Interviewer: The target is the HicB-like antitoxin of toxin-antitoxin system domain-containing protein, possibly just one domain of it. Its sequence is: MRFTAVITKEGKWYIAHCVELGVVSQGRTIEEAQANLKEAVELYIESFGREDLPESSCEVILYPFEVAI

The binder is a nanobody, numbered sequentially along the chain rather than by an antibody scheme, and it starts as: QVQLVESGGGSVQAGGSLRLSCAASGQTSGIAYYGWFRQAPGKEREGVAALDARNGAAYYADSVKGRFTVSLDNAKNTVYLQMNSLKPEDTALYYCAARPSRSSGSSYSGKYDYWGQGTQVTVSA

Folding the sequences together gives this model.
């Protein structure tokens, strides 16, 4: 099953977010953050089951927008 | 190897609180995840809460969100489940589970490797 990671850099850390499940992890490299997130998602599913998983046609859209500040 | 021992179960009236403890011993430094599960008579075991031991992130089943809190005391290698606003439907045998990180020899399948024997929680109306 496919999931989407959004990764942000916060100081020396890469923070990985699984968009579909709201699971987070981190690493010192992008590769470490991705591997840790995959492990976290696997354990989330093991803990809570598959009923919260998105359908196979789930869309993820990243949309930048601006506000006046 | 890791051993898990739950404690803190008991009987309480609805609306009450209990705190469960899960004492981990053995090679605990490699544990990546802790989980709390419960099983009521005649039902399948279900996940209640999960805790990422590396970053402190916590996740909950919808049925317990806002009422239960999972936490870890690293100095004591003890995981807690604080259960507030208890309901009769929370009555179950509660289990602690743990998984080492992949680098610490965890199982291949993404499952919890170690399980406690459980502690009973009974909530009366």
């Amino acid at each position: 099953m496919r999931f989407t990671a959004v990764i942000t850099k916060e100081g020396k850390w890469y923070i990985a977010h699984c968009v579909e499940l709201g699971v987070v992890s981190q690493g010192r490299t992008i590769e470490e953050a991705q591997a840790n997130l995959k492990e976290a998602v696997e354990l989330y599913i093991e803990s809570f089951g598959r009923e919260d998983l998105p359908e196979s046609s789930c869309e993820v859209i990243l949309y930048p927008f601006e506000v006046a500040i | 190897q890791v051993q898990l021992v739950e404690s803190g179960g008991g009987s309480v009236q609805a609306g009450g609180s209990l705190r469960l403890s899960c004492a981990a011993s053995g090679q605990t430094s490699g544990i990546a995840y802790y989980g709390w599960f419960r099983q009521a008579p005649g039902k399948e075991r279900e996940g209640v809460a999960a805790l990422d031991a590396r970053n402190g992130a916590a996740y909950y089943a919808d049925s317990v969100k806002g009422r239960f809190t999972v936490s870890l005391d690293n100095a004591k290698n003890t995981v807690y489940l604080q259960m507030n606003s208890l309901k009769p439907e929370d009555t179950a045998l509660y289990y602690c589970a743990a998984r080492p990180s992949r680098s610490s020899g965890s199982s291949y399948s993404g499952k919890y490797d170690y399980w406690g024997q459980g502690t009973q929680v009974t909530v009366s109306a």

Where does it sit?

Designer: Against a target strand, G22 to Q26, and a helical stretch from N36 to D52. There, acidic E39, E42 and E46 surround hydrophobic L43, with Y44, S47 and F48 further along. Every structure and binding outcome here is a computed prediction, not a measurement.

Interviewer: Each mutant is made from the best design so far, the incumbent, and compared with it. How does R54→K in CDR2 with K111→R in CDR3 fare?

Designer: It scores below the starting design. R54 hydrogen-bonds to the target's N36 and forms a salt bridge with E39, whereas lysine only grazes N36. At 111, packing against the target's E46 fades to a light touch on L43 and E46. Both replacements preserve charge, but neither preserves the contacts.

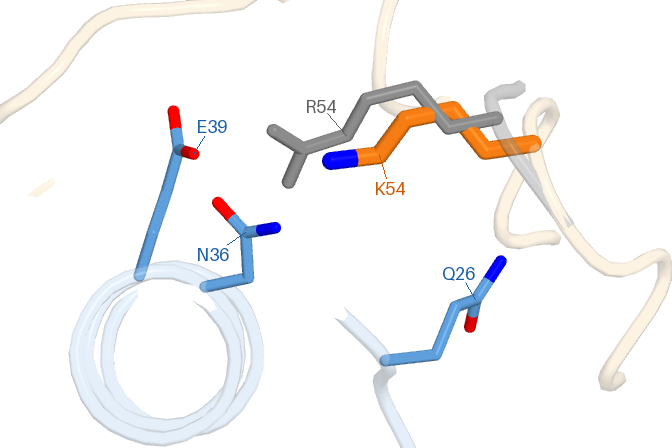
R54→K near the target's Q26, N36 and E39, with the old side chain gray, the new one orange and target residues blue. Dashes in these pictures mark polar contacts in a single prediction; a bond that most other predictions lack is treated as absent in the text.

Interviewer: And S101→D with G110→S, both in CDR3?

Designer: That mutant also scores below the incumbent. S110 settles against the target's E42, which glycine only skims. However, D101 puts a negative charge beside the target's E39, and the binder's R102 loses its backbone hydrogen bond to that residue. Repulsion is a plausible cause.

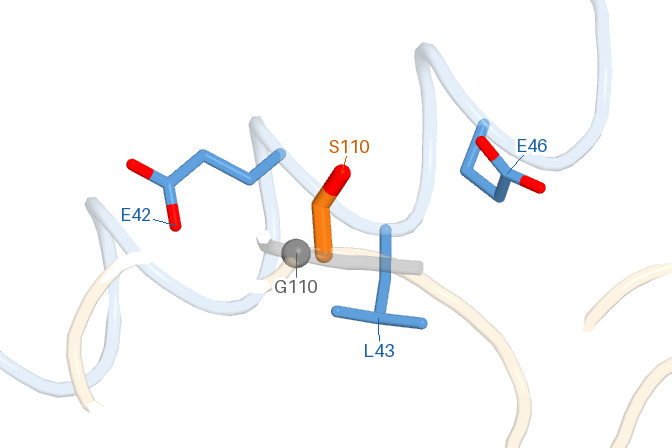
G110→S beside the target's E42, L43 and E46.

Interviewer: What about N55→H in CDR2 with Y112→S in CDR3?

Designer: It scores far below, with no reliable placement on the target. N55 hydrogen-bonds to the target's Q26, while Y112 lies against L43, E46 and S47 and hydrogen-bonds to S47. Serine is probably too small to replace that ring, though histidine may contribute to the drop.

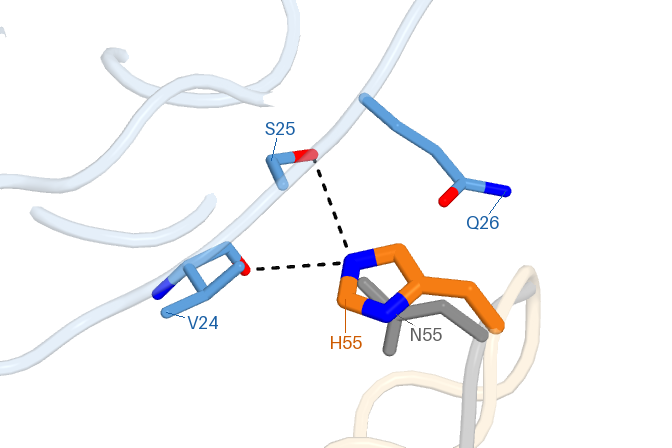
N55→H near the target's V24, S25 and Q26.

Interviewer: In CDR1, A32→D with Y33→M?

Designer: The pair scores below the incumbent, and its pose is uncertain. Y33 rests on the target's E39, A40 and L43 and hydrogen-bonds to the A40 backbone. Methionine lacks its flat ring, and aspartate adds negative charge where A32 brushes the target's E39. Either could matter.

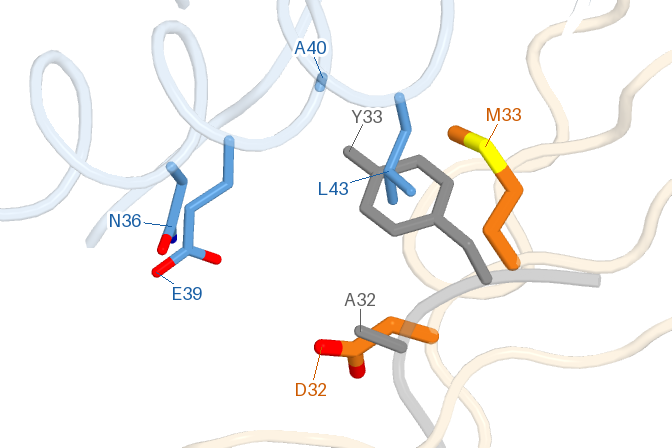
Y33→M and A32→D near the target's N36, E39, A40 and L43.

Interviewer: Y33→R with Y112→V?

Designer: This one scores far below, again without a dependable pose. It removes both tyrosines that lean on the target's L43. Neither a charged chain nor a short branched one seems likely to cover that surface as a ring does.

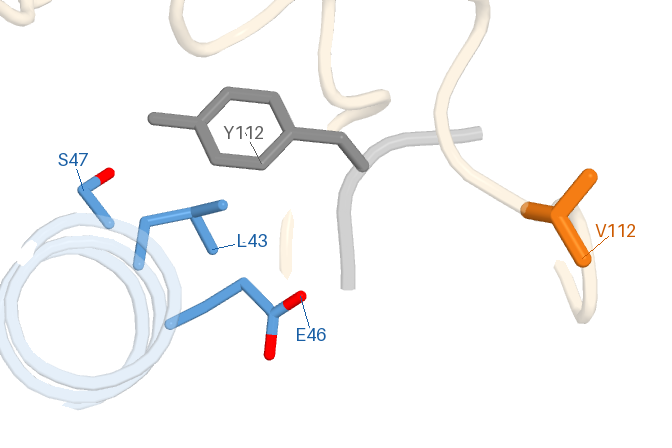
Y112→V overlaid on the earlier design's pose, with the target's L43, E46 and S47.

Interviewer: And Y33→R alongside A32→K?

Designer: Far below as well, and the model cannot settle where the binder goes. Positive charges look suited to the target's E39, but position 33 also faces its nonpolar A40 and L43. I infer that added charge does not make up for the lost ring.

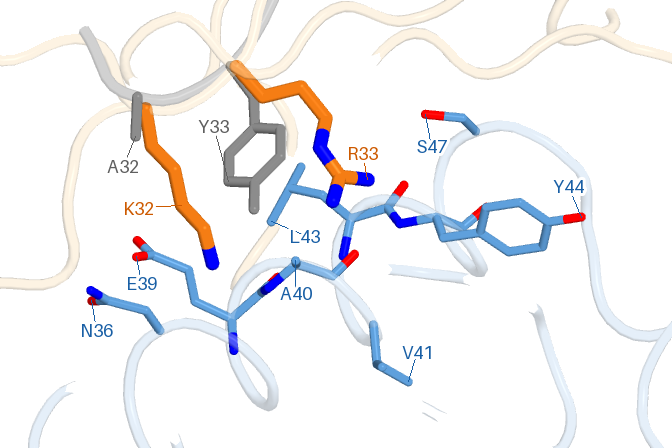
Y33→R and A32→K overlaid on the earlier design's pose, near the target's E39, A40, L43 and neighbors.

Interviewer: What does R99→F with G110→V do in CDR3?

Designer: It scores above the incumbent and takes its place. F99 gives up arginine's salt bridge to the target's E39 and packs against both E39 and L43. V110 presses on the target's E42 and L43, where glycine hardly reaches. Together they probably bury more nonpolar surface, including the carbon stems of the glutamates.

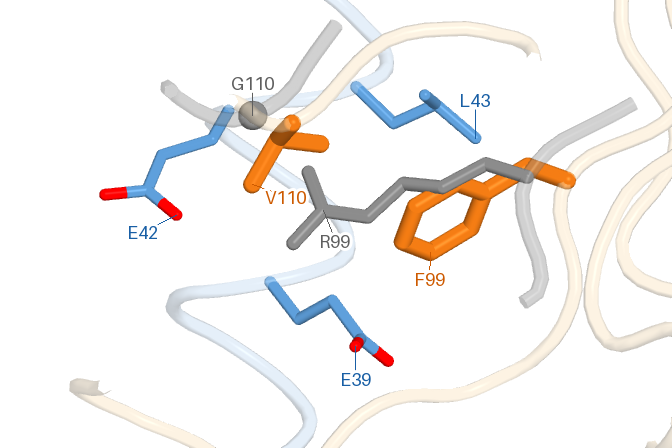
G110→V and R99→F against the target's E39, E42 and L43.

Interviewer: From there, R54→K with Y108→V in CDR3?

Designer: It scores level with the incumbent, which stays. Lysine loses the salt bridge to the target's E39 and just brushes Q26. V108 loses tyrosine's faint contact with the target's E42. Neither original contact appears essential in this design.

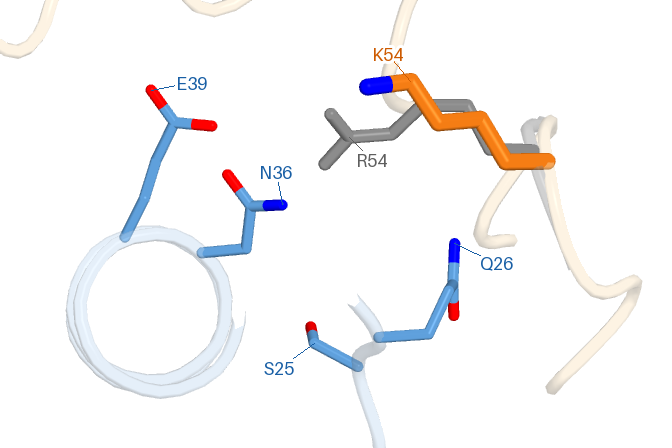
R54→K near the target's S25, Q26, N36 and E39.

Interviewer: Y33→S with D52→M in the binder's CDR2?

Designer: That scores far below, with no trustworthy pose. The binder's D52 only skims the target's V24, whereas Y33 sits firmly on A40 and L43. The missing ring is the likelier cause, but the replacements are not separated.

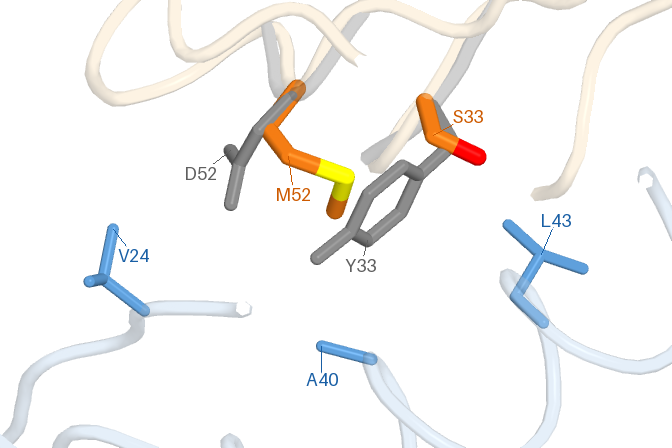
Y33→S and D52→M overlaid on the earlier design's pose, with the target's V24, A40 and L43.

Interviewer: And A50→I alone, in CDR2?

Designer: It scores above, so I50 joins F99 and V110 in the incumbent. Alanine packs only on the target's F48, while isoleucine also reaches Y44 and S47. The larger hydrophobic side chain seems to fill spare room beside those rings, outweighing the packing that the binder's Y112 loses on the target's S47.

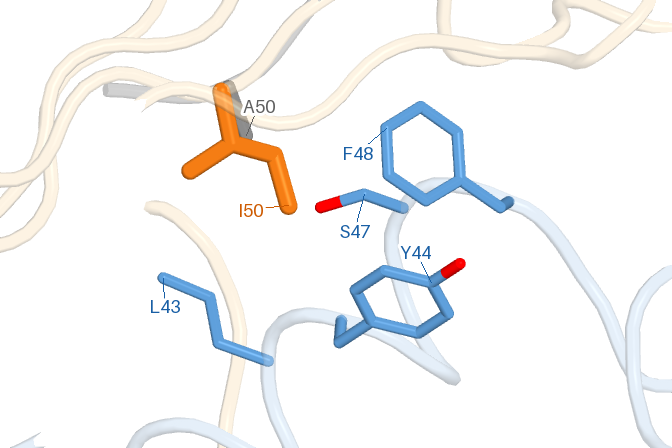
A50→I beside the target's L43, Y44, S47 and F48.

Interviewer: How about N55→R?

Designer: It scores below the incumbent. Arginine keeps the hydrogen bond to the target's Q26 and extends the packing to V24 and S25, so the contacts don't explain the drop. Touching more of the target does not guarantee better predicted binding.

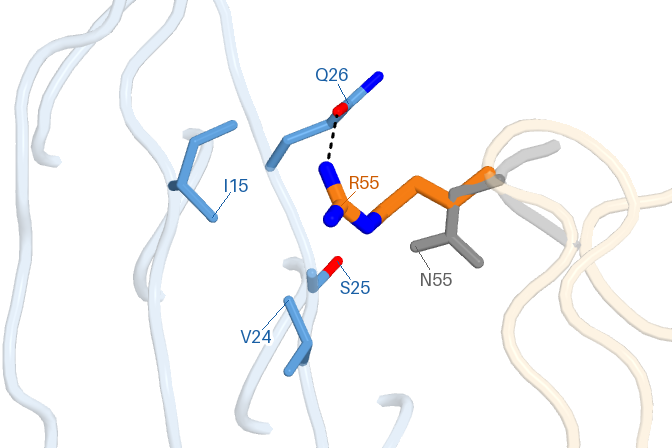
N55→R near the target's I15, V24, S25 and Q26.

Interviewer: The binder's D52→Y with R102→Y in CDR3?

Designer: The mutant scores far below, and its placement is unresolved. In the incumbent, these residues make only glancing contact with the target's V24 and E39, respectively. Bulky rings might crowd the interface or reshape the loops, but that is a guess.

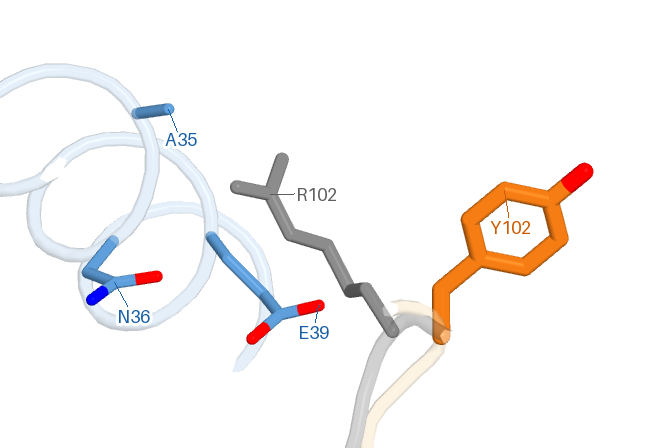
R102→Y overlaid on the earlier design's pose, with the target's A35, N36 and E39.

Interviewer: F99→Q with R102→K?

Designer: Below the incumbent. Glutamine keeps just a light touch on the target's L43, where phenylalanine packs on both L43 and E39. Other contacts grow: the K102 backbone hydrogen-bonds to the target's E39, Y33 packs on E39, and N55 bonds to the target's V24 backbone. These apparently fail to offset the lost hydrophobic cover.

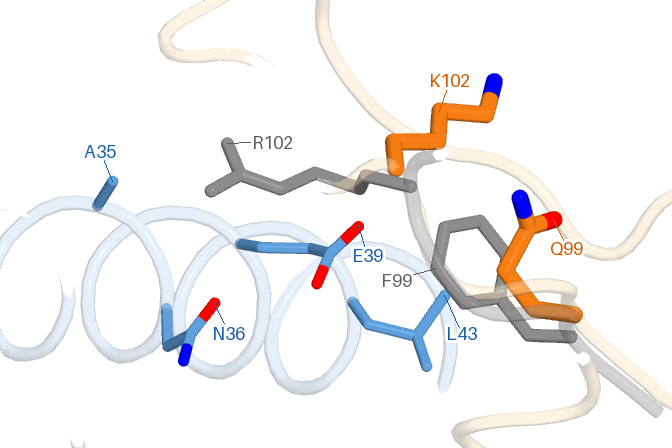
R102→K and F99→Q near the target's A35, N36, E39 and L43.

Interviewer: Suppose I50→G comes with V110→W?

Designer: Then it scores far below, with no convincing pose. Glycine removes the side chain lying on the target's Y44, S47 and F48. Tryptophan may be too large for valine's place against the target's E42 and L43.

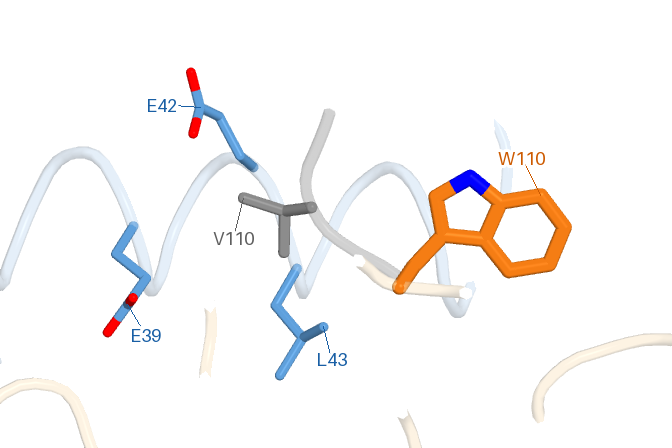
V110→W overlaid on the earlier design's pose, with the target's E39, E42 and L43.

Interviewer: What about N55→I?

Designer: It scores about even and is not carried forward. Isoleucine loses the hydrogen bond to the target's Q26 but packs against both Q26 and V24. Nonpolar contact seems to be a fair exchange for the polar one.

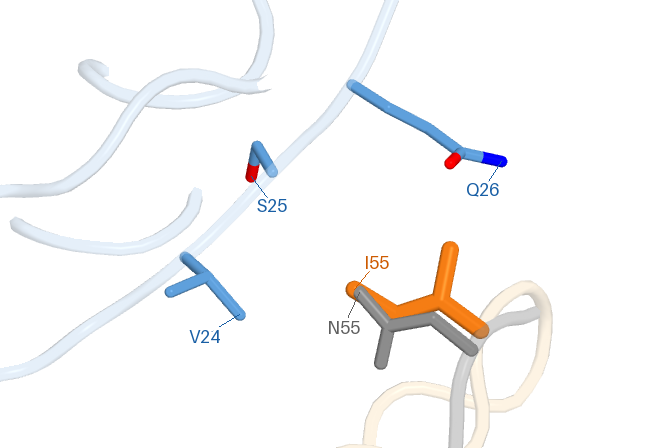
N55→I beside the target's V24, S25 and Q26.

Interviewer: Y33→F with Y112→W?

Designer: This pair scores above and becomes the incumbent. F33 keeps the packing on the target's A40 and L43, so the hydroxyl looks dispensable. W112 still lies on the target's L43 and hydrogen-bonds to S47, as its ring NH allows. The binder's N55 also gains a bond to the target's V24 backbone. With contacts so similar, the source of the gain is unclear.

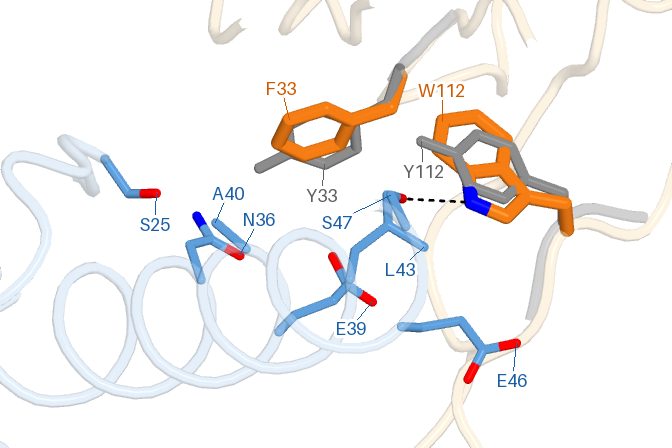
Y33→F and Y112→W with the target's A40, L43, S47 and surrounding residues.

Interviewer: N55→S with V110→H?

Designer: Far below the incumbent. Serine loses asparagine's hydrogen bonds to the target's V24 backbone and Q26, and only grazes the latter. Histidine makes no lasting contact where valine packs on the target's E42 and L43. The binder loses contacts on both strand and helix.

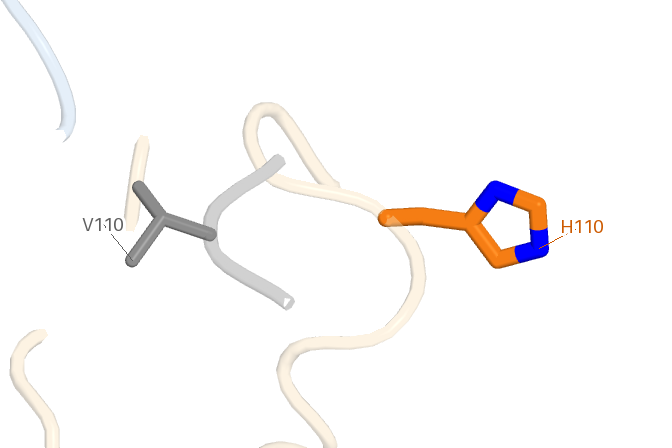
V110→H with the old binder overlaid on the new pose, and no target residue close enough to draw.

Interviewer: R54→L with Y59→F, both in CDR2?

Designer: It scores far below and cannot be placed with confidence. R54 by now only brushes the target's Q26 and N36. Y59 nestles against the target's V23, Y44 and F48 and hydrogen-bonds to the V24 backbone. I suspect the loss of its hydroxyl, though leucine could share the blame.

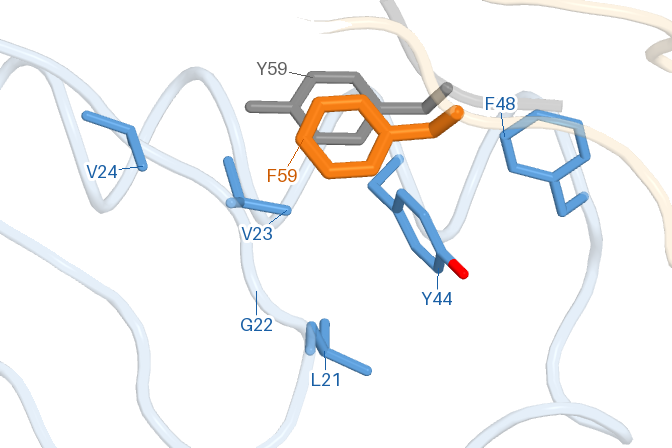
Y59→F near the target's V23, V24, Y44 and F48.

Interviewer: And V110→G by itself?

Designer: That scores below the incumbent. Valine's packing on the target's E42 and L43 disappears, and glycine holds no stable contact. This replacement isolates position 110, showing that valine contributes to the predicted binding in its own right.

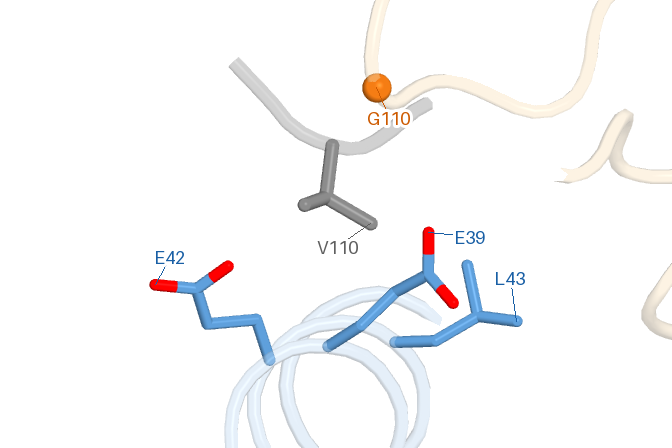
V110→G beside the target's E39, E42 and L43.

Interviewer: Which design comes out best overall?

Designer: The one carrying Y33→F, A50→I, R99→F, G110→V and Y112→W. It scores far above the start, with a confidently predicted interface. Its sequence is: QVQLVESGGGSVQAGGSLRLSCAASGQTSGIAFYGWFRQAPGKEREGVAILDARNGAAYYADSVKGRFTVSLDNAKNTVYLQMNSLKPEDTALYYCAAFPSRSSGSSYSVKWDYWGQGTQVTVSA

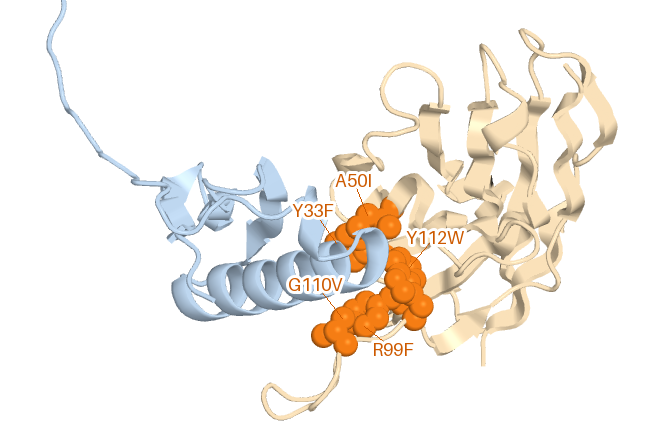
The whole final complex, with the target pale blue, the binder pale orange and side chains that differ from the start as orange spheres.

Interviewer: So what does this target want from a binder?

Designer: The predictions favor hydrophobic cover around the target's L43: aromatic rings at binder positions 33, 99 and 112, and a compact valine at 110. The ring at 112 also donates a hydrogen bond to the target's S47. Beside the target's Y44 and F48, they prefer isoleucine to alanine at binder position 50.

Along the target's strand, they favor keeping the binder's Y59 with its hydroxyl, and asparagine or isoleucine at 55. The framework contributes too, though it is never varied: the binder's F37 and G47 meet the target's S47, and A61 rests on F48. The binder's D62 remains near the target's like-charged D52, an untested point.

Mutants fare worse when they strip the ring from 33 or 112, put arginine at 55, or add acid near the target's E39. The same goes for glycine or a bulky ring at 110. Much of that evidence comes from paired replacements, so individual blame is tentative. Acidic as this site is, the predictions favor well-fitted nonpolar packing over added positive charge.